# Side-chain edits in a minibinder against a Streptomyces PASTA domain-containing protein

The target was a PASTA domain-containing protein from Streptomyces.

Target sequence: MKEAVEKDLGFSVRDATDLGRTVDLQHAELWRACLTREGAGTDSIDFGAVPRGETCPSHWNAHVPTPKTPDLIGKDFDKSYTQLLKKGYNSRFIDVFYGGPGIVDQQEISRVHGEICSQSPKPGEPYDPTENVALHVAIGKCPSV

Starting binder sequence: RLEDNRHIFRGEPLEIEILEEKPDRIIIIVKIRDLNGEIYIYRYILYFDENGKLYGLKRKALN

Predicted complex (target, then binder):
Amino acid sequence: MKEAVEKDLGFSVRDATDLGRTVDLQHAELWRACLTREGAGTDSIDFGAVPRGETCPSHWNAHVPTPKTPDLIGKDFDKSYTQLLKKGYNSRFIDVFYGGPGIVDQQEISRVHGEICSQSPKPGEPYDPTENVALHVAIGKCPSV
Amino acid sequence: RLEDNRHIFRGEPLEIEILEEKPDRIIIIVKIRDLNGEIYIYRYILYFDENGKLYGLKRKALN
Repeated sequence: MKEAVEKDLGFSVRDATDLGRTVDLQHAELWRACLTREGAGTDSIDFGAVPRGETCPSHWNAHVPTPKTPDLIGKDFDKSYTQLLKKGYNSRFIDVFYGGPGIVDQQEISRVHGEICSQSPKPGEPYDPTENVALHVAIGKCPSV
Repeated sequence: RLEDNRHIFRGEPLEIEILEEKPDRIIIIVKIRDLNGEIYIYRYILYFDENGKLYGLKRKALN
């Protein structure tokens, strides 16, 4: 990345694996660059990255088994939201309902406190990078079943 | 109901096609220009409670 900027080249950051994740540039510190290649545009470079907890692949589009959606039901929202980001989920694809109907604006996420009462996709469903994650968070604790 | 929830797009909606509109849900295809100028096409499913409030959202990128 630094060398591309010094040479006035364009760049992008992409998931180095075949999972097709969209790299969350708002949380780029949770990713590490592994690979480079000539970009699709003139004088551009693609950086291939993975979340910091993952091993860098040796080549572009390396196969990785499709992860399962984690089970967040009953857990603290702040910790669960951070867990999702560290797993390579993009914050723009996470939608939060807090205390009732209506989606929390992304800039207001830091004000969300409480227990996750339900989630979509359900725990154990295969990861799909094209779908959002929806979390319903209680103010405090979820109602008893 | 759709008009009250336009913030869900997280960008400028350029085209909206309503595929289904029922009391409990609306299904739409939306072409959106995001804040970086990139164009995305999404299918949204909006779920509404009996008071007309949005209580669920599914969004799938199609492009």

All structures and binding outcomes described here were predicted by computation, and none was measured in an experiment.

## Design 1: Leu57 to Pro, Lys58 to Tyr

Both edits fell in the binder's fourth strand. Leu57 lay against target Asp95 and Ile103 and hydrogen-bonded through its backbone to Asn132, while Lys58 grazed target Ser120 and Asn132. Predicted binding was greatly reduced, and no reliable pose emerged. Proline lacks a backbone NH and may have distorted the strand, although its effect was not isolated.

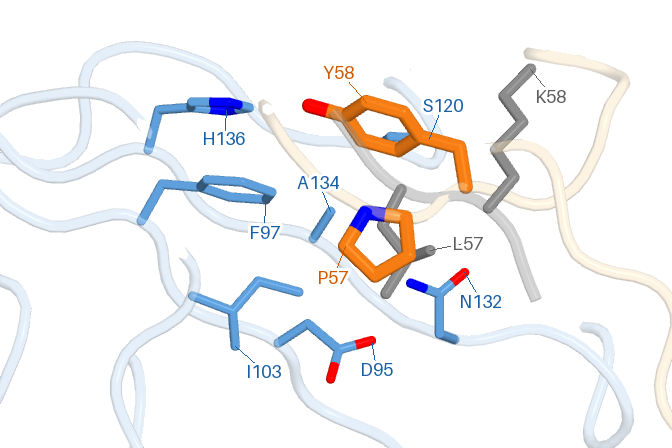
Leu57 to Pro and Lys58 to Tyr are overlaid on the parent pose, with old side chains gray, new ones orange, and target residues such as Asp95, Ile103 and Asn132 blue. Throughout, dashed lines are the polar contacts of just the one model drawn; some don't hold up in repeat predictions, and the text doesn't count them.

## Design 2: Arg10 to Lys, Leu57 to Val

From a binder loop, Arg10 formed a salt bridge with target Asp95, rested on Arg92, and hydrogen-bonded to Gln106 and the backbones of Ser91, Arg92 and Ile94. Leu57 also touched target Asp95. The variant was expected to be a weaker binder, and its placement was uncertain. Even conservative edits alter geometry: lysine offers fewer hydrogen bonds than arginine, and valine has less reach than leucine. Either could have mattered.

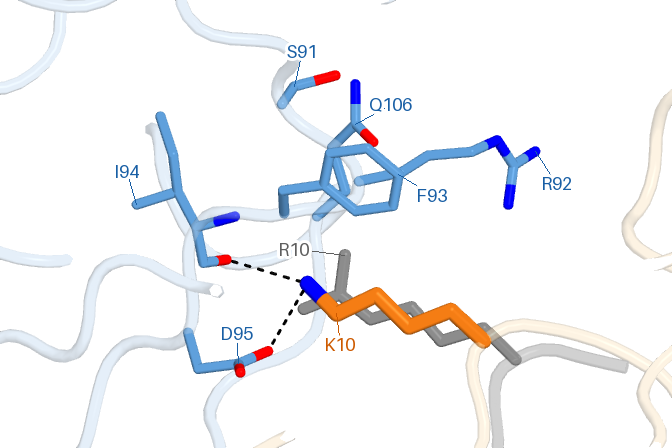
Arg10 to Lys is shown beside target Arg92, Asp95 and Gln106.

## Design 3: His7 to Asn, Arg10 to Glu, Leu57 to Phe

His7, in the binder's helix, brushed target Ile103 and Asp105, while Arg10 and Leu57 both met target Asp95. The combination was computed to be strongly unfavorable and gave no dependable pose. Repulsion between the new glutamate and target Asp95 was one plausible cause among the three edits.

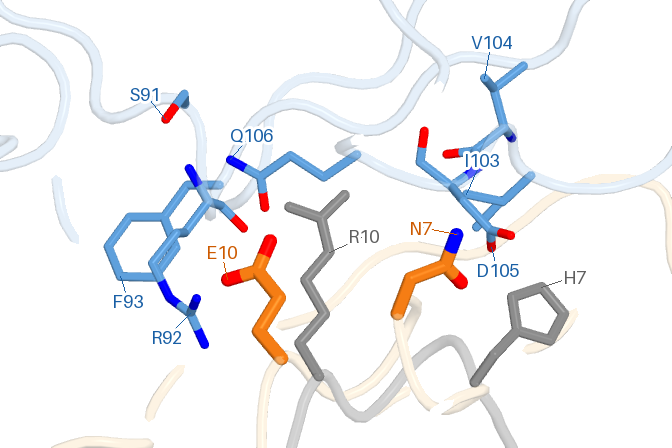
Arg10 to Glu and His7 to Asn are overlaid on the parent pose near target Arg92, Ile103 and Gln106.

## Design 4: Lys58 to Arg, Arg59 to Leu

Lys58 made only glancing contact. Its strand neighbor Arg59 formed a salt bridge with target Asp95, bonded to the Arg92 backbone, lay against Phe93 and Asn132, and paired backbones with Asn132. Predicted binding fell sharply, leaving the new contacts uncertain. Leucine cannot replace arginine's polar interactions, which made it the likelier cause.

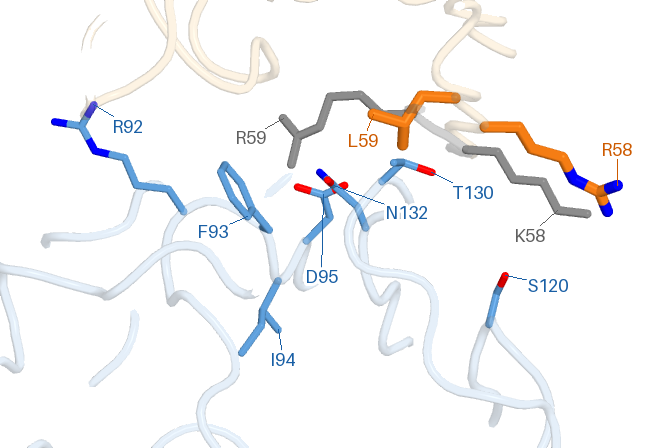
Arg59 to Leu and Lys58 to Arg appear with target Phe93, Asp95 and Asn132.

## Design 5: His7 to Ile

This lone edit replaced the helix residue that lightly touched target Ile103 and Asp105. The design was expected to be a much weaker binder and could not be placed reliably. Such faint contacts did not explain the loss, though a beta-branched, nonpolar residue may have suited this helical site poorly.

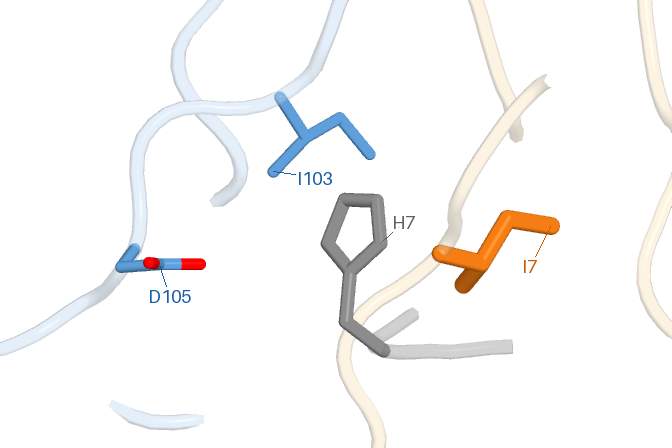
His7 to Ile is overlaid on the parent pose beside target Ile103 and Asp105.

## Design 6: Tyr42 to Ser, Tyr55 to Lys

Tyr42, in the binder's third strand, skimmed target Phe93, and Tyr55, in the fourth, hydrogen-bonded through its backbone to target His136. The modelled interface improved greatly, and both edits entered the parent sequence. Ser42 had no persistent target contact, and Lys55 kept the same backbone bond. The contacts therefore did not explain the gain, and neither edit could be credited alone.

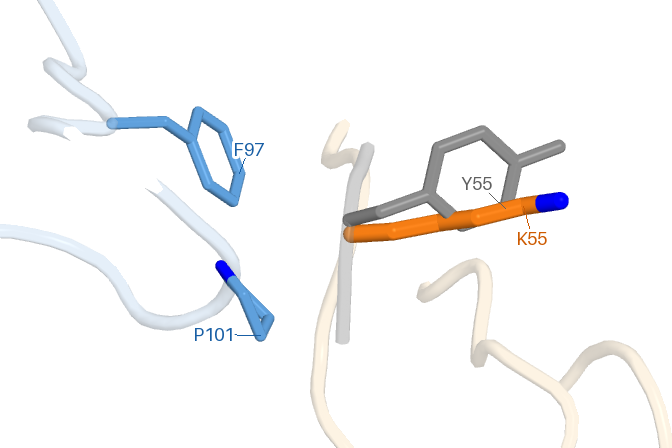
Tyr55 to Lys is shown with target Phe97 and Pro101.

## Design 7: Ile32 to Asp

Ile32, in the binder's second strand, only just reached target Arg92. Aspartate there was computed to be highly unfavorable. It made no lasting target contact, and binder Arg10 lost hydrogen bonds to target Ser91 and Arg92. A charged residue with low strand propensity may have disturbed the fold supporting that loop.

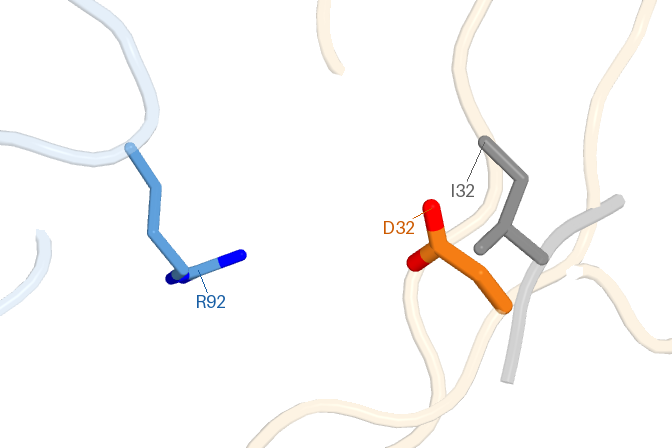
Ile32 to Asp appears next to target Arg92.

## Design 8: Arg10 to Gln, Leu57 to Pro, Lys58 to Asn

In the parent sequence, Arg10 bridged to target Asp95, Leu57 covered target Asp95 and Ile103, and Lys58 was peripheral. Predicted binding was severely reduced, with no trustworthy pose. Losing the arginine's charge and putting proline into a strand could each have contributed.

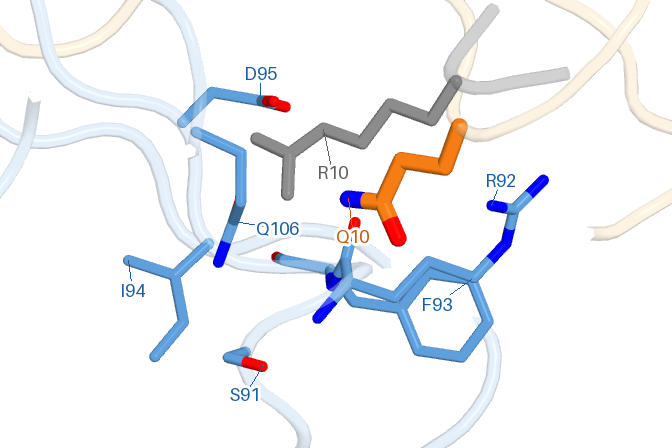
Arg10 to Gln is overlaid on the parent pose near target Arg92, Asp95 and Gln106.

## Design 9: Leu57 to Tyr, Ala61 to Arg

Leu57 sat against target Asp95 and Ile103. Farther along the strand, Ala61 touched target Thr130 and paired with its backbone. A far weaker binder was predicted, and its position was unresolved. Both replacements were bulkier, so crowding at either site was possible.

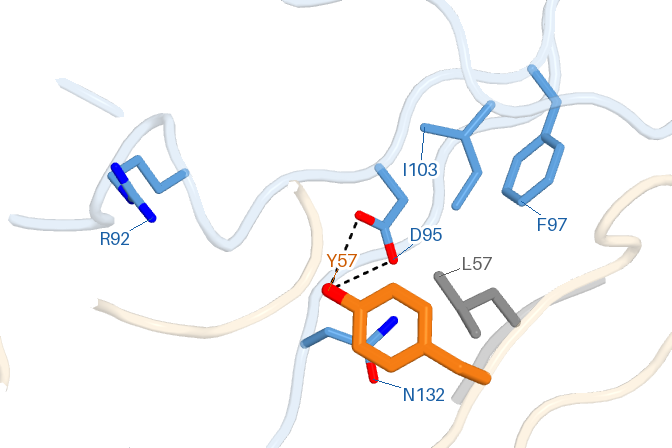
Leu57 to Tyr is shown among target Asp95, Phe97 and Ile103.

## Design 10: Arg10 to Met

Here Arg10, with its polar network spanning target Ser91, Arg92, Ile94, Asp95 and Gln106, changed alone. The modelled interface deteriorated markedly. Met10 lay against target Arg92 and Phe93 but made none of the polar bonds, and binder Tyr40 lost its contact with target Arg92. A long nonpolar chain apparently could not substitute for the charged, hydrogen-bonding guanidinium group.

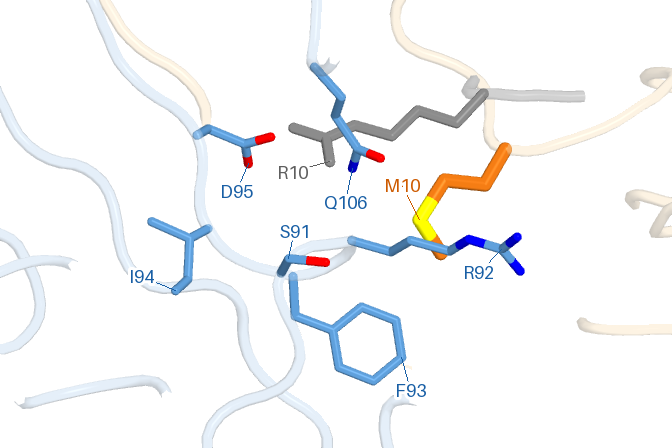
Arg10 to Met appears with target Arg92, Phe93 and Asp95.

## Design 11: Gly56 to Asp

Gly56, in the binder's fourth strand, had marginal contact with target Phe97. Predicted binding improved, and Asp56 joined the parent sequence. It touched target Phe97, Ala134 and His136 only lightly, so the benefit may have come from restraining a flexible glycine site or filling a little space.

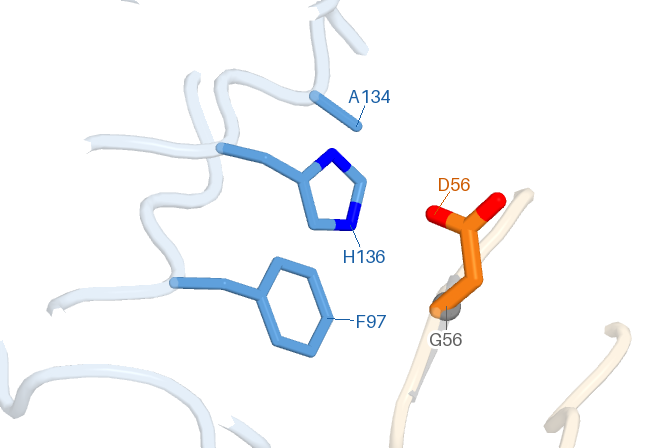
Gly56 to Asp is shown near target Phe97, Ala134 and His136.

## Design 12: Asp34 to Ile, Asp56 to Asn, Ala61 to Leu

Asp34, in the binder's second strand, grazed target Arg92, Asp56 made its light contacts, and Ala61 met target Thr130. The design was expected to be a stronger binder and became the parent sequence. Ile34 now packed against target Arg92, Asn56 kept the same light contacts, and Leu61 reached target Phe93 while retaining Thr130. Added nonpolar packing was a reasonable explanation, though no edit was isolated.

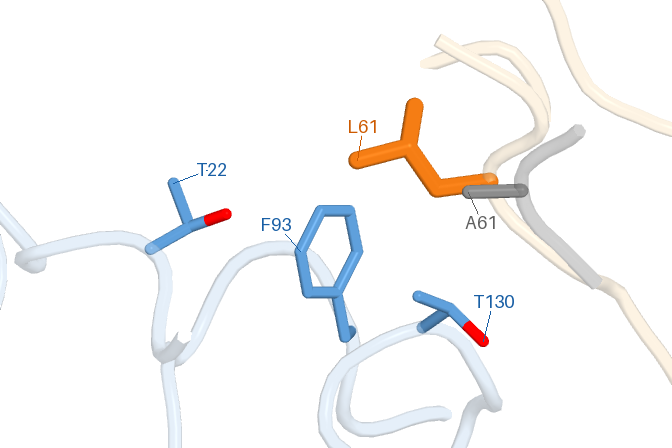
Ala61 to Leu appears with target Thr22, Phe93 and Thr130.

## Design 13: Asn56 to Ser

Asn56 brushed target Phe97, Ala134 and His136. Shortening it to serine reduced predicted binding. Ser56 kept those contacts and binder Leu57 regained packing against target Asp95, but binder His7 lost a hydrogen bond to the target Ile103 backbone. The local contacts offered no clear cause, although the glycine and serine results together hinted that very small residues fit less well.

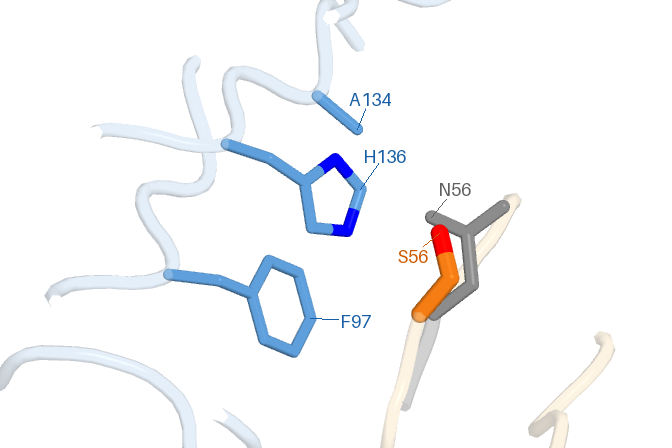
Asn56 to Ser is shown beside target Phe97, Ala134 and His136.

## Design 14: Lys60 to Glu

Lys60, in the binder's fourth strand, formed a salt bridge with target Asp128, hydrogen-bonded to Thr130, and lay against Thr130 and Glu131. Reversing its charge was computed to be very unfavorable, and no reliable pose remained. The acidic target loop probably repelled the glutamate.

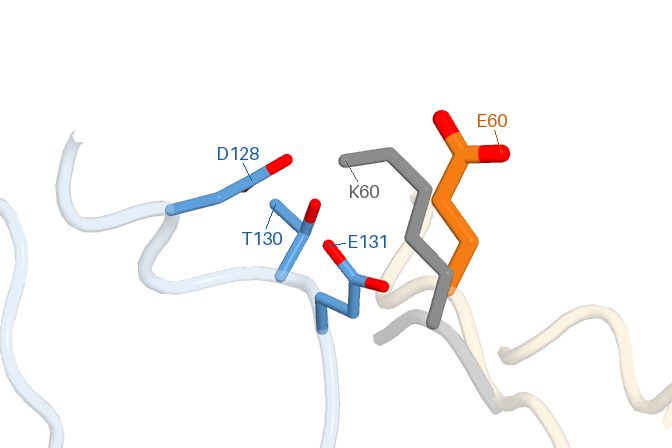
Lys60 to Glu appears with target Asp128, Thr130 and Glu131.

## Design 15: Asn36 to Ser, Leu54 to Ala

Both sites lay in binder loops. Asn36 had no stable target contact, whereas Leu54 touched target Phe97 and Ile103 and paired backbones with Gly102. Predicted binding was essentially unchanged, and the parent sequence was kept.

Ala54 lost target Phe97 but held the other contacts. Elsewhere, binder His7, Phe9 and Leu57 gained contacts with target Asp105, Arg92 and Asp95, respectively, which may have compensated.

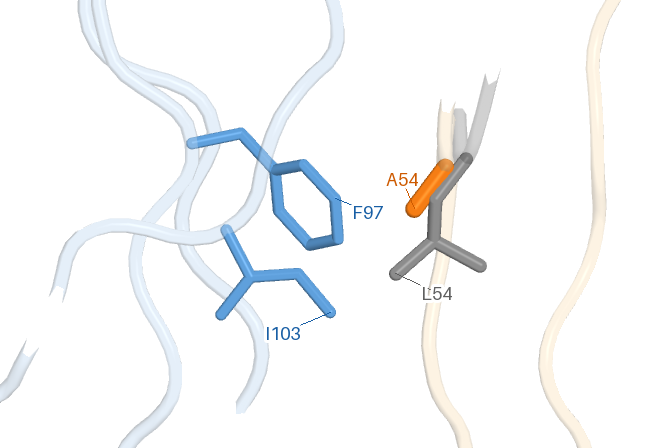
Leu54 to Ala is shown near target Phe97 and Ile103.

## Design 16: Lys53 to Glu

The binder loop residue Lys53 rested on target Pro101. This charge reversal was computed to be roughly neutral and was not carried forward. Glu53 made the same contact, suggesting that charge mattered little against an uncharged partner.

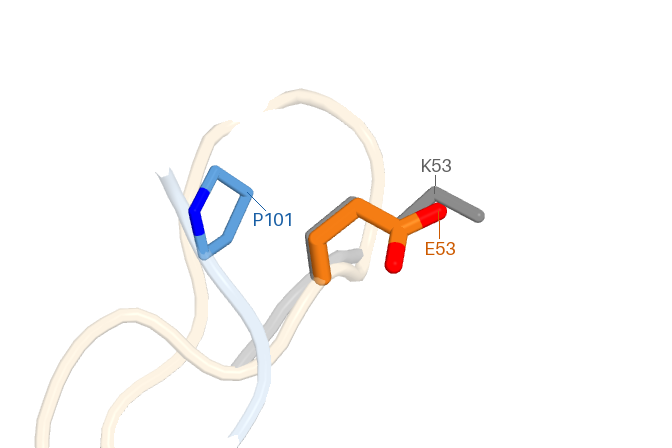
Lys53 to Glu appears beside target Pro101.

## Design 17: Leu54 to Val, Arg59 to Thr

Leu54 touched target Phe97, Gly102 and Ile103, while Arg59 engaged target Arg92, Phe93, Asp95 and Asn132. The modelled interface deteriorated greatly. Val54 preserved its contacts, but Thr59 held only target Asn132. Loss of the arginine's reach and salt bridge was the likely cause, consistent with Design 4.

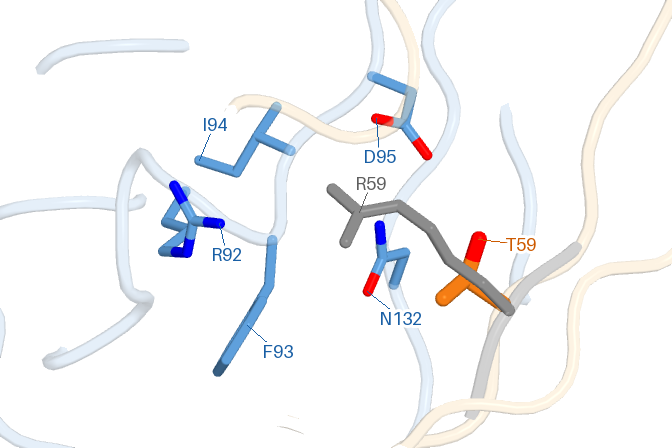
Arg59 to Thr is shown with target Arg92, Phe93, Asp95 and Asn132.

## Design 18: Ile34 to Gln, Lys60 to Arg

Ile34 lay against target Arg92, and Lys60 bridged to target Asp128. The variant was expected to be a weaker binder. Gln34 exchanged packing for a hydrogen bond to target Arg92, and Arg60 added a salt bridge with target Glu131. Polar groups must shed water to form such bonds, so the additions may not have repaid the lost packing, though the edits were not separated.

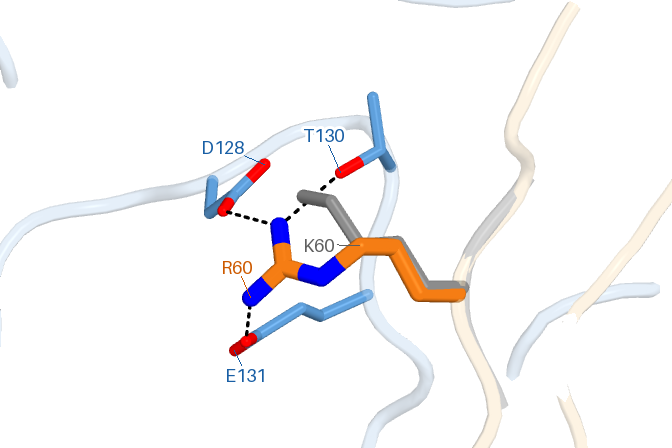
Lys60 to Arg appears near target Asp128, Thr130 and Glu131.

## Design 19: Lys55 to Tyr, Leu57 to Asn, Lys58 to Tyr

Lys55 and Leu57 bonded through their backbones to target His136 and Asn132, respectively. Leu57 also covered target Ile103, and Lys58 remained peripheral. Predicted binding dropped steeply. Those contacts survived and Asn57 added a hydrogen bond to target Asp95, but binder Leu54 lost target Phe97. A polar residue beside target Ile103, or the partial reversal of Design 6, could have been responsible.

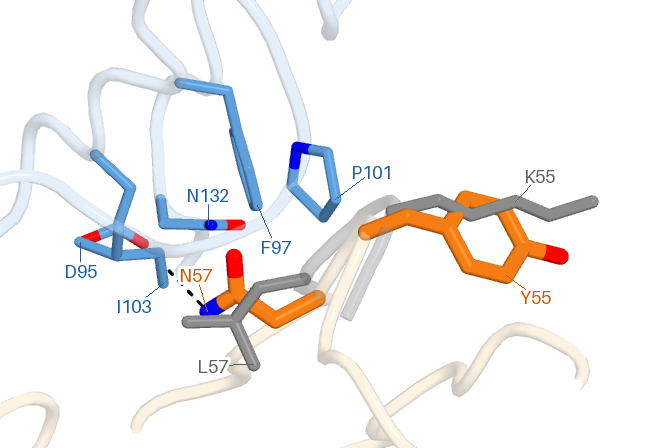
Leu57 to Asn and Lys55 to Tyr are shown with target Asp95, Phe97 and Ile103.

## The best design and what the target wants

Design 12 ranked highest and was expected to be a much stronger binder than the start. It carried Asp34 to Ile, Tyr42 to Ser, Tyr55 to Lys, Gly56 to Asn (by way of Asp) and Ala61 to Leu.

Final binder sequence: RLEDNRHIFRGEPLEIEILEEKPDRIIIIVKIRILNGEIYISRYILYFDENGKLKNLKRKLLN

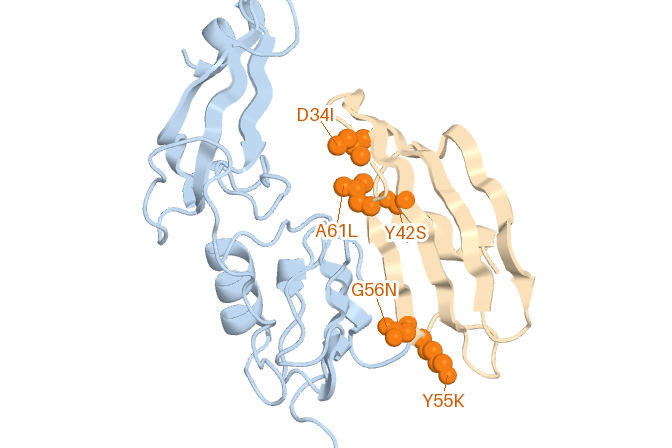
The final complex is shown with the target pale blue, the binder pale orange, and side chains that differ from the start as orange spheres.

In this confidently modelled interface, backbone hydrogen bonds tied the binder's fourth strand and preceding loop to target Gly102, Thr130, Asn132 and His136. On that framework, the predictions favored arginine at binder positions 10 and 59, both engaging target Asp95 and nearby backbone, and lysine at 60, facing the acidic loop around target Asp128.

They also favored nonpolar side chains at binder positions 34, 57 and 61, against target Arg92, Ile103 and Phe93, respectively, although that evidence came from combined edits. Binder His7, Ile32, the Ser42 and Lys55 pair, and Asn or Asp at 56 were preferred for less evident reasons, while positions 36, 53 and 54 showed some tolerance.

The predictions argued against replacing either arginine or placing an acidic residue at binder position 32 or 60. Every design that replaced binder Leu57, including those with proline, also fared worse, and extra polar contacts alone did not guarantee better predicted binding.